# A nanobody against a Metamycoplasmataceae nitroreductase

The target is a nitroreductase from Metamycoplasmataceae: MEFQEVINKRRSIRDFRNTDVANDLITKIVAEAQKSASWANSQPWKVFAIKGEALKRVKIDHLKSSTNNDKRSSDLKSIQRSEWPKYSANNMTIFNKEISNAQISNEEFIRQNQNLFNAPVILLLCIPKNSPAWSILDLGAFSATLMLSAKNYGIDSIHAYEIVKYARPLRQVLNIPDEFDIITGIAIGYKSDSIINNFRSSRIPVKDVLTFIEK

The starting binder is a nanobody, numbered sequentially along its chain: QVQLQESGGGLVQPGGSLRLSCAASGLTSSTSIMGWFRQAPGKEREFVAMILEGLRITDYADSVKGRFTISRDNGKNTVYLQMDSLKPEDTAVYYCAAASTPTLYYRKPEEYDSWGQGTQVTVSS

Structure prediction before any mutation:
């Protein structure tokens, strides 16, 4: 697939088919993501690919936490929507309007989050405990490359906080080593025909993002 | 106020089939585990099958895998247990159960907060 096509076609997919993603293919995608730059080539990323019976346990426990309204326990601290800087908050308001206009019910959105998008594979993206903020930046680059690589192979993805929202029970179910912080998660698979997958977020004009300073 | 009512039990010859039904009220299908348990005379209640429809998850006791199928009716709050290739050791009272909170320990009867009255299944020549 041409690079421009990958860039244009990659988007968050919120419902997946049961079709498995082969371990060899996951390995290729992670190997390509490893080509991401990092501070002094520190390569801080660790990936746990969760599928099969382990993923069933994760999904059951996540659904339990979600239906009980358990307290968030993510290793990377989340903040309230109201605490976001005005620039970002305004963009999030536009996003919320677009979801409203797409006629996807709030219940459908919540259900897909609760069931972790029906995804056949979850990738936990981790860094060593006590890593600097620069390692989170590097993990972001790794995650973006991973999702583009996946799309090149016709594999869909979503980068979602929901996957790591309940990190304490997640670590216990999977026996994730204590030396790693679970920063974020990506679900991968093949998109379903669900209408929820028709939603496409917009981008603000590039003139509002890019400023030339030539004098 | 979850209420469960089993039906479909009876007498059947070895190798025969039965379909048990469990009508549920006051239960949501997306977050609840529905299970089937059975109890033979002089034995403890044992796990047979479970369904968590919202996650598309089913599981079975080893003794019934490949012979029993748990399912749920679309648009109805009814769970079924299709029992094929029945054996004399399948003779028991079969109970429908519900756990309102998802649990990894769905094979344990203690995890279920609602129970039906039971229906007798007898497999005899």
């Amino acid at each position: 697939m041409e690079f421009q096509e990958v860039i244009n076609k990659r988007r968050s997919i919120r419902d997946f088919r049961n079709t498995d993603v082969a371990n060899d293919l996951i390995t290729k995608i992670v190997a390509e993501a490893q080509k991401s730059a990092s501070w002094a080539n520190s390569q801080p990323w660790k990936v746990f690919a969760i599928k099969g019976e382990a993923l069933k346990r994760v999904k059951i426990d996540h659904l339990k936490s979600s239906t009980n309204n358990d307290k968030r326990s993510s290793d990377l601290k989340s903040i309230q929507r109201s605490e976001w800087p005005k620039y970002s908050a305004n963009n999030m308001t536009i996003f919320n309007k677009e979801i409203s206009n797409a006629q996807i019910s709030n219940e459908e959105f919540i259900r897909q989050n609760q069931n972790l998008f029906n995804a056949p594979v979850i990738l936990l993206l981790c860094i060593p405990k006590n890593s600097p903020a620069w390692s989170i930046l590097d993990l972001g680059a790794f995650s973006a490359t991973l999702m583009l690589s996946a799309k090149n192979y016709g594999i869909d993805s979503i980068h979602a906080y929901e996957i790591v929202k309940y990190a304490r029970p997640l670590r216990q179910v999977l026996n994730i080593p204590d030396e790693f912080d679970i920063i974020t998660g990506i679900a991968i698979g093949y998109k379903s025909d669900s209408i929820i997958n028709n939603f496409r977020s917009s981008r603000i004009p590039v003139k509002d993002v890019l400023t030339f300073i030539e004098k | 106020q979850v209420q469960l009512q089993e039906s479909g039990g009876g007498l059947v010859q070895p190798g025969g089939s039965l379909r048990l039904s469990c009508a549920a009220s006051g239960l949501t299908s997306s977050t609840s585990i529905m299970g089937w348990f059975r109890q033979a005379p002089g034995k403890e209640r044992e796990f047979v099958a479970m369904i968590l429809e919202g996650l598309r998850i089913t599981d079975y006791a080893d003794s019934v895998k490949g012979r029993f199928t748990i399912s749920r009716d679309n648009g109805k709050n009814t769970v079924y247990l299709q029992m094929d290739s029945l054996k004399p050791e399948d003779t028991a009272v079969y109970y429908c159960a519900a756990a309102s909170t998802p649990t990894l320990y769905y094979r344990k009867p203690e995890e279920y907060d609602s129970w039906g009255q039971g229906t007798q299944v007898t497999v005899s020549s």

All structures and mutational effects here are computed, and none is measured by experiment.

## CDR2 and the neighboring loops

In the first round, consider G54A with Y106R. The binder's G54, in CDR2, grazes target N115 and N118, while Y106, in CDR3, rests on target I60. Relative to the starting design, predicted affinity is sharply lowered. The variant cannot be placed reliably on the target, so there are no contacts to interpret. Putting a charge beside I60 may be costly, but the two mutations cannot be separated.

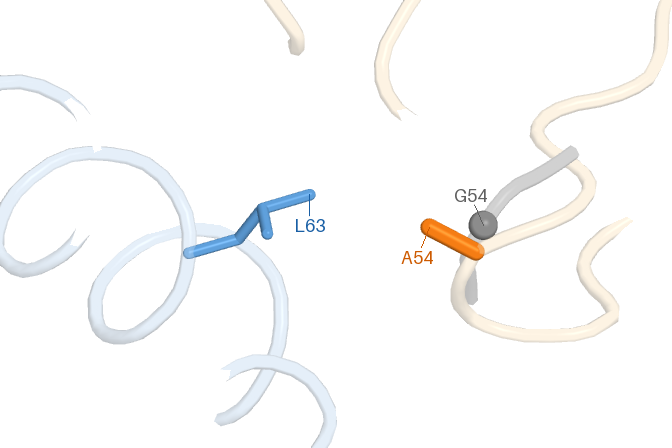
G54A near target L63, with the old side chain in gray, the new in orange and target residues in blue. Throughout, dashed lines are the polar contacts of just the one model drawn; only those that persist from model to model count as bonds in the text.

The next round tries G54L alone, at the same glycine beside target N115 and N118. If it is introduced, binding is expected to improve. Leucine reaches target L63, R111, Q114 and N115, probably burying nonpolar surface that glycine leaves open, since even polar residues offer carbon stems to lean on. This variant becomes the parent, the best design so far and the base for further mutations.

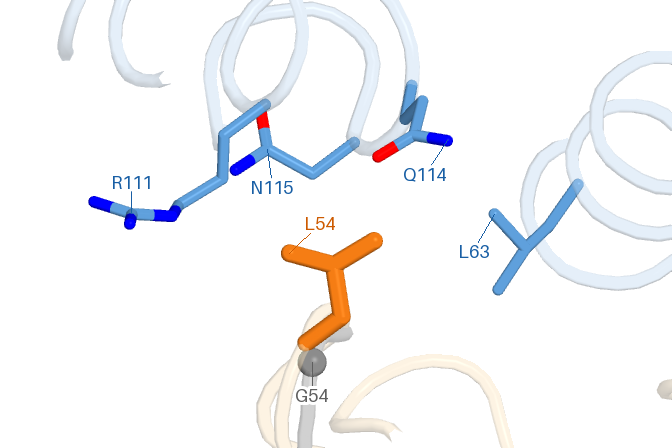
G54L with target L63, R111, Q114 and N115.

L52I and T101I change a CDR2 leucine lying against target L63 and a CDR3 threonine against target K64. The variant is predicted to be affinity-enhancing, and both mutations enter the parent. I52 now meets target I60, while I101 skims K64, T67 and N68. Contact with target T67 passes from binder T31 to P102. The loops may sit better along the helix, though neither mutation can take sole credit.

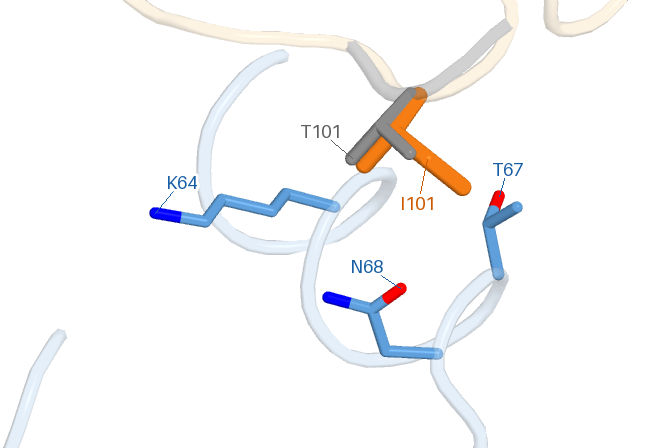
T101I beside target K64, T67 and N68.

T31S removes a methyl group from a CDR1 residue touching target L63. When you put it into the binder, computed affinity roughly holds. Serine keeps the contact, which suggests the methyl adds little. The parent retains T31.

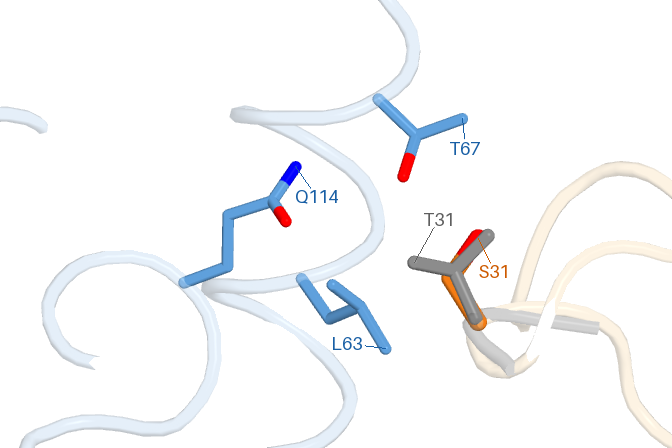
T31S near target L63, T67 and Q114.

## CDR3 and CDR2 along the target helices

I101L and L104A both lie in CDR3, where I101 brushes target K64, T67 and N68, and L104 leans on target R57 and I60. The variant is modelled to bind less strongly than the parent and is set aside. L101 sits more firmly against the same partners, but A104 only just reaches target I60 and D61. Shortening 104 plausibly costs more than any gain at 101.

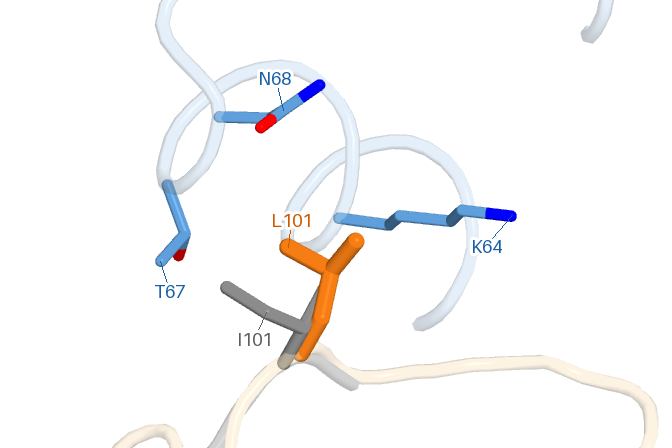
I101L alongside target K64, T67 and N68.

Consider L54P with P102V. The leucine covers target L63, R111, Q114 and N115, and the CDR3 proline sits against target L63, K64 and T67. Predicted affinity is far lower than the parent's. P54 has only a backbone hydrogen bond to target N115, and V102 contacts I60 and L63, leaving K64 and T67. Besides losing packing, adding one proline and removing another may reshape both loops.

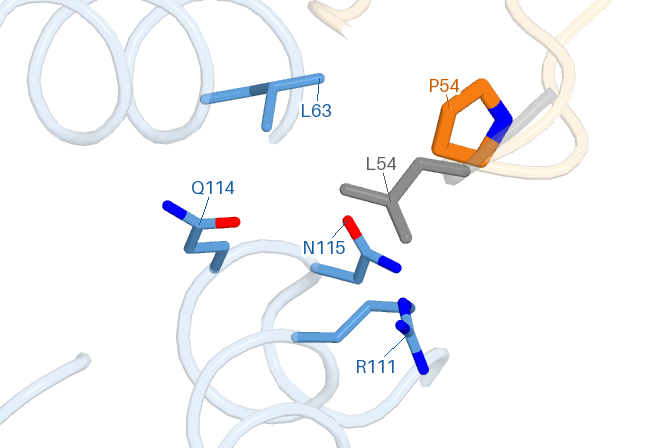
L54P with target L63, R111, Q114 and N115.

L55I and I57N alter CDR2, where L55 nestles among target K59, I60, L63 and N115, and I57 lies on target K56 and I60. If both are introduced, binding is expected to weaken. Each position keeps its partners, and N57 adds a hydrogen bond to the K56 backbone, but binder L54 loses target L63. That bond may not repay the loss of hydrophobic surface, or the branching of I55 may displace its neighbor.

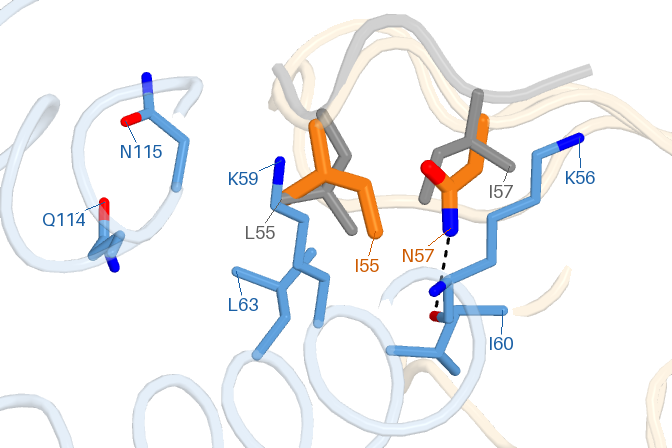
L55I and I57N among target K56, K59, I60, L63 and N115.

S30I changes a CDR1 serine with no lasting target contact, while L54G removes the side chain spanning target L63, R111, Q114 and N115. The pair is computed to be affinity-lowering. I30 merely grazes target R111, and G54 returns to glancing contact with N115 and N118. Since leucine alone improves on glycine here, its removal is the likely cause.

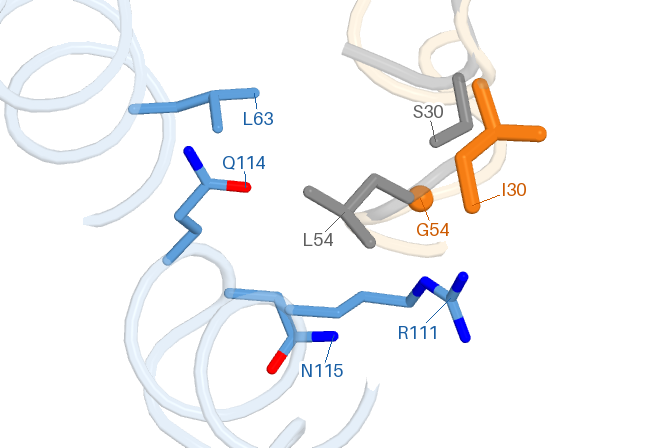
L54G and S30I near target L63, R111, Q114 and N115.

R56N and P102K replace a CDR2 arginine resting on target N118 and the proline against target L63, K64 and T67. When you put them in, predicted affinity falls steeply. N56 has no steady partner, and K102 only brushes K64. Binder I101 settles against target I60 and K64, but L104 loses target R57. Lost packing and a lysine placed beside another lysine could both contribute.

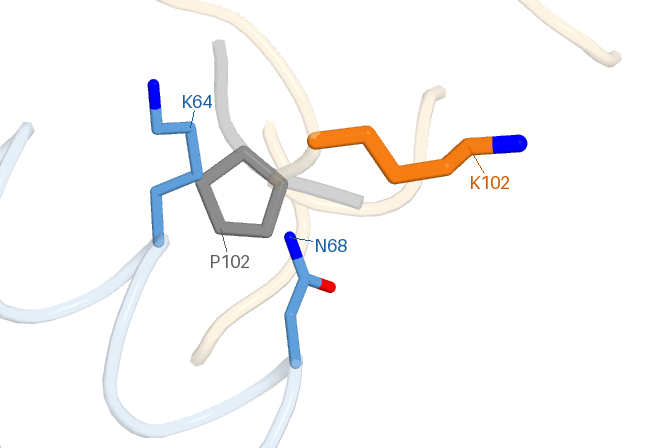
P102K near target K64 and N68, with the old binder laid onto the new pose.

## The far end of CDR3

E111K reverses the charge of a binder residue that makes no persistent contact with the target. The variant is predicted to bind about as strongly as the parent. Lysine finds no partner either, so this position is probably too remote for its charge to matter much. E111 stays.

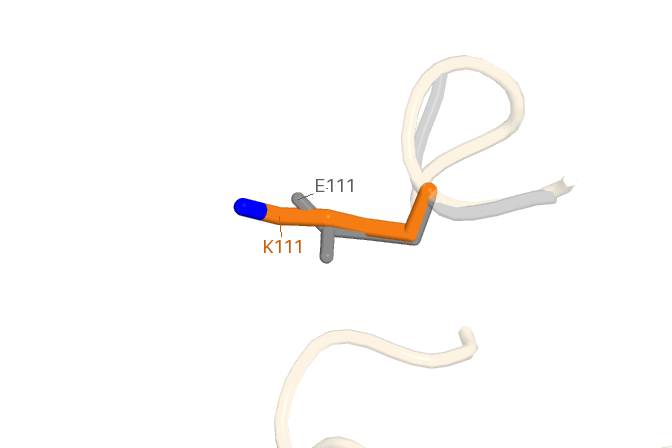
E111K, with no target residue close enough to be drawn.

## The surface around target I60 and L63

Consider L55F with S100Q. L55 sits among target K59, I60, L63 and N115, while S100, in CDR3, lightly touches target T67. Relative to the parent, computed affinity is greatly lowered. No dependable bound arrangement emerges. The phenyl ring may be too bulky for the leucine's niche, but there are no contacts to confirm that, and S100Q could share the blame.

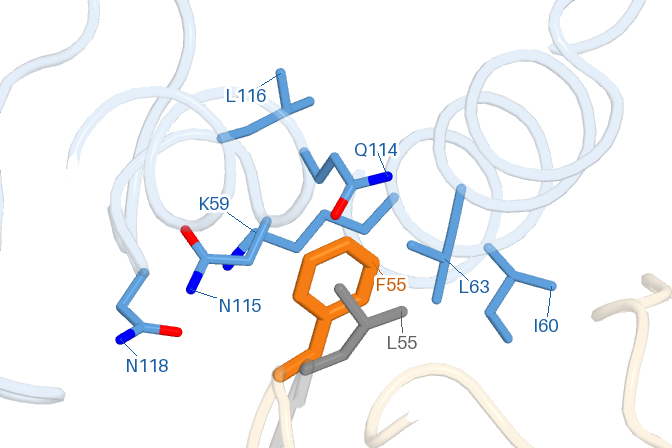
L55F amid target K59, I60, L63, Q114, N115, L116 and N118.

The next round pairs L54G with S100T, changing the leucine on target L63, R111, Q114 and N115 and the serine near target T67. With these introduced, binding is expected to weaken greatly. G54 only skims target N115 and N118, and both T100 and P102 lose T67, although binder R56 gains a hydrogen bond to the target F16 backbone. A disturbance of CDR3 may compound the missing leucine.

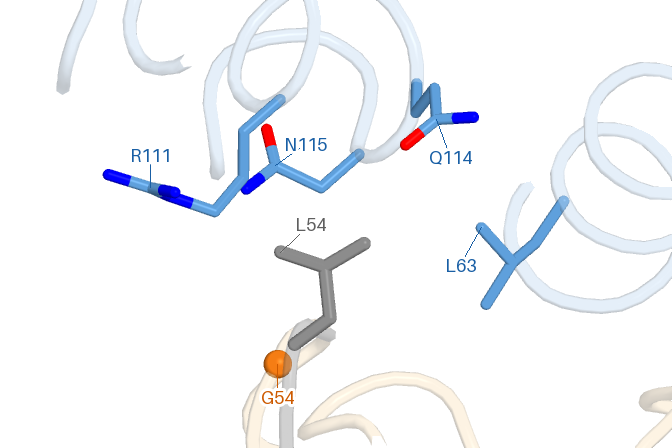
L54G beside target L63, R111, Q114 and N115.

L54I and L55A change adjacent leucines that share target L63 and N115, with L54 also reaching R111 and Q114, and L55 reaching K59 and I60. The variant is predicted to be strongly affinity-lowering. I54 keeps its partners and adds a backbone hydrogen bond to N115, and binder R56 forms a salt bridge with target D15. A55, however, makes only faint contact with target L63, N115 and N118, so the space it leaves is the likeliest explanation.

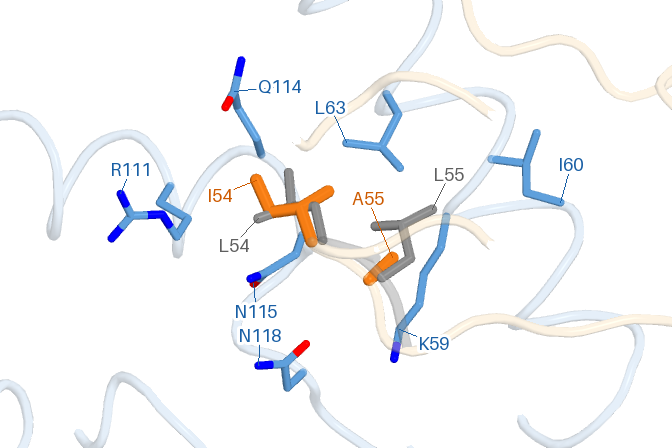
L54I and L55A with target K59, I60, L63, R111, Q114, N115 and N118.

P102T and Y106M replace the proline on target L63, K64 and T67 and the tyrosine on target I60. When you put both in, modelled affinity falls a long way. T102 has just a backbone hydrogen bond to K64, and M106 has no stable contact. Binder T31 loses target L63, and L54 loses Q114. Binder R56 gains a salt bridge to target D15 and a hydrogen bond to the F16 backbone, but polar gains again seem unable to replace packing.

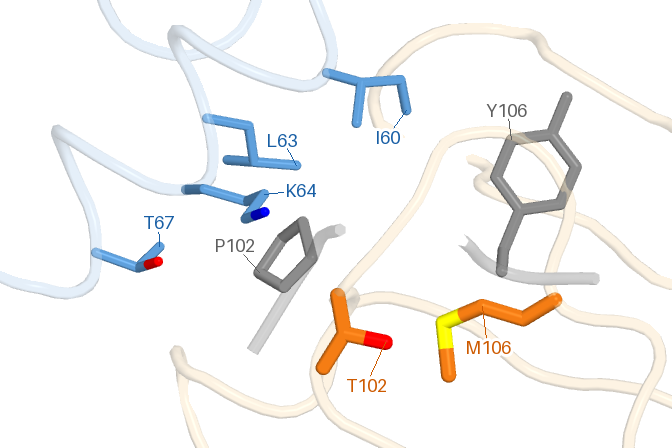
P102T and Y106M along target I60, L63, K64 and T67.

## CDR1 and the CDR3 contact at target R57

S30Q changes the unengaged CDR1 serine, and L104I changes the leucine against target R57 and I60. The variant is computed to bind about as strongly as the parent, and neither mutation is kept. Q30 brushes target R111, while I104 preserves the leucine's partners, apparently an even exchange between similar side chains.

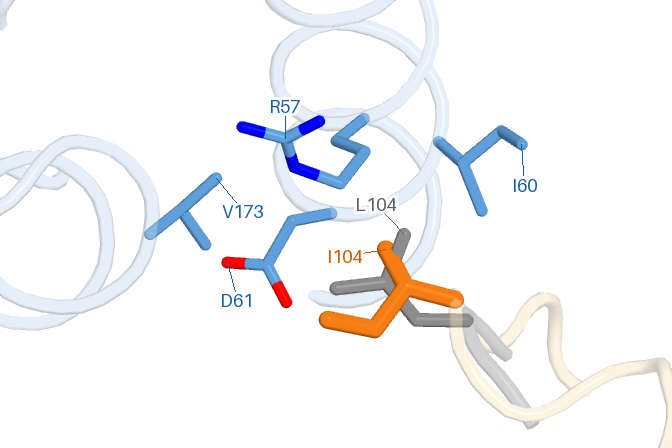
L104I near target R57, I60, D61 and V173.

Now consider T28I with L104N. T28, in CDR1, has no regular target partner, and L104 still lies on target R57 and I60. Predicted affinity is raised, and this variant becomes the parent. N104 keeps both contacts and adds hydrogen bonds to the target R57 backbone and to D61, while binder I101 closes onto target K64. Asparagine is nearly leucine's shape, so it can plausibly add polar bonds without giving up the fit. I28 remains out of contact, which points to N104, although no variant isolates it.

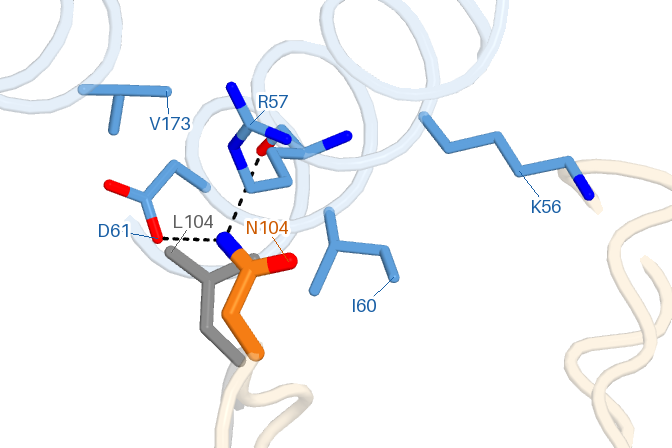
L104N with target K56, R57, I60, D61 and V173.

## The flanks of target L63

L54F puts an aromatic ring where leucine meets target L63, R111, Q114 and N115. If it is introduced, binding is expected to stay about the same. F54 keeps those partners, and binder T58 gains a backbone hydrogen bond to target K56. Against that, binder D59 approaches the like-charged target E53, while I101 loses target N68 and P102 loses T67. These shifts may cancel, and the parent keeps L54.

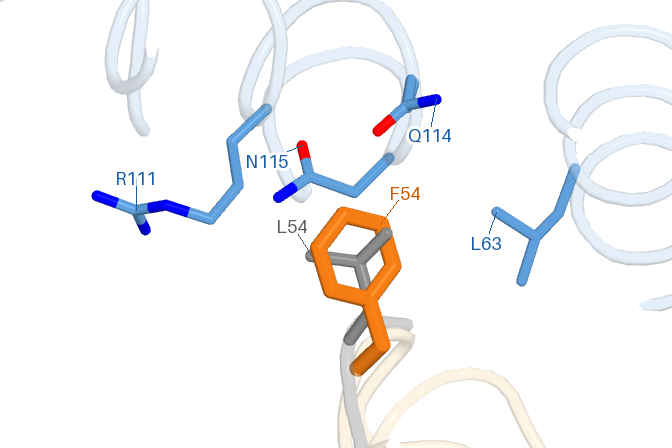
L54F beside target L63, R111, Q114 and N115.

T31I and I101T change the threonine on target L63 and the isoleucine now against target K64 and N68. The variant is predicted to be affinity-lowering and is not kept. I31 leaves the target, T101 holds only K64, and binder P102 loses target T67. Thinner coverage of this end of the helix is the probable cause, and either mutation could contribute.

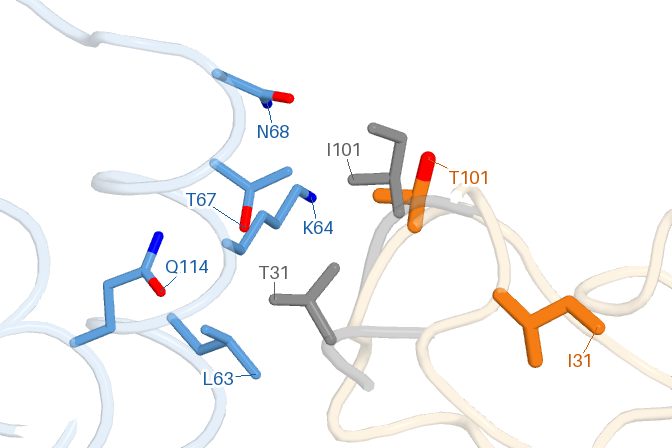
I101T and T31I near target L63, K64, T67, N68 and Q114.

## The whole interface

The best design carries T28I, L52I, G54L, T101I and L104N. Its interface is modelled with confidence, and it is predicted to bind far better than the starting nanobody.

Its sequence is: QVQLQESGGGLVQPGGSLRLSCAASGLISSTSIMGWFRQAPGKEREFVAMIIELLRITDYADSVKGRFTISRDNGKNTVYLQMDSLKPEDTAVYYCAAASIPTNYYRKPEEYDSWGQGTQVTVSS

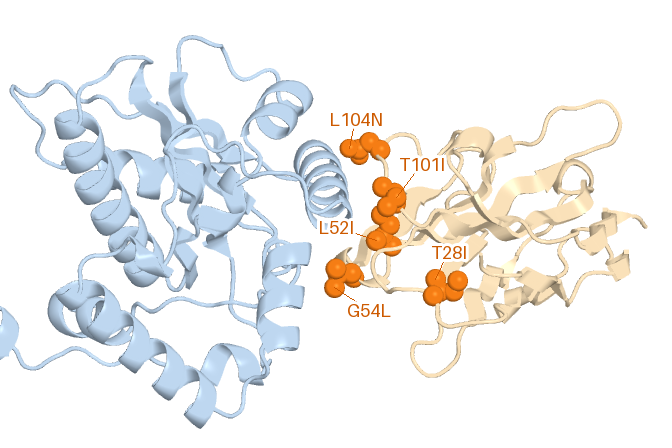
The final complex, with the target in pale blue, the binder in pale orange and side chains that differ from the start as orange spheres.

The predictions favor close, largely hydrophobic coverage of the target helix bearing I60 and L63, extending across to N115. In the binder's CDR2, position 54 wants a substantial nonpolar side chain, with leucine and phenylalanine doing about equally well. This is the clearest preference, because single mutations isolate it. Paired mutations suggest keeping leucine at 55 and isoleucine at 52 and 57.

In CDR3, the favored residues, again inferred from pairs, are isoleucine at 101 and proline at 102 near target K64, and tyrosine at 106 on target I60. Position 104 appears best served by asparagine, which can both pack and hydrogen-bond at target R57 and D61. Binder position 31 accepts threonine or serine, and 111 tolerates either charge.

The predictions disfavor variants with glycine or proline at 54, a much smaller or larger side chain at 55, alanine at 104, or replacements for P102 and Y106. Extra hydrogen bonds and salt bridges do not rescue variants that lose central packing, so a polar contact looks worthwhile on this target where the packing around it survives.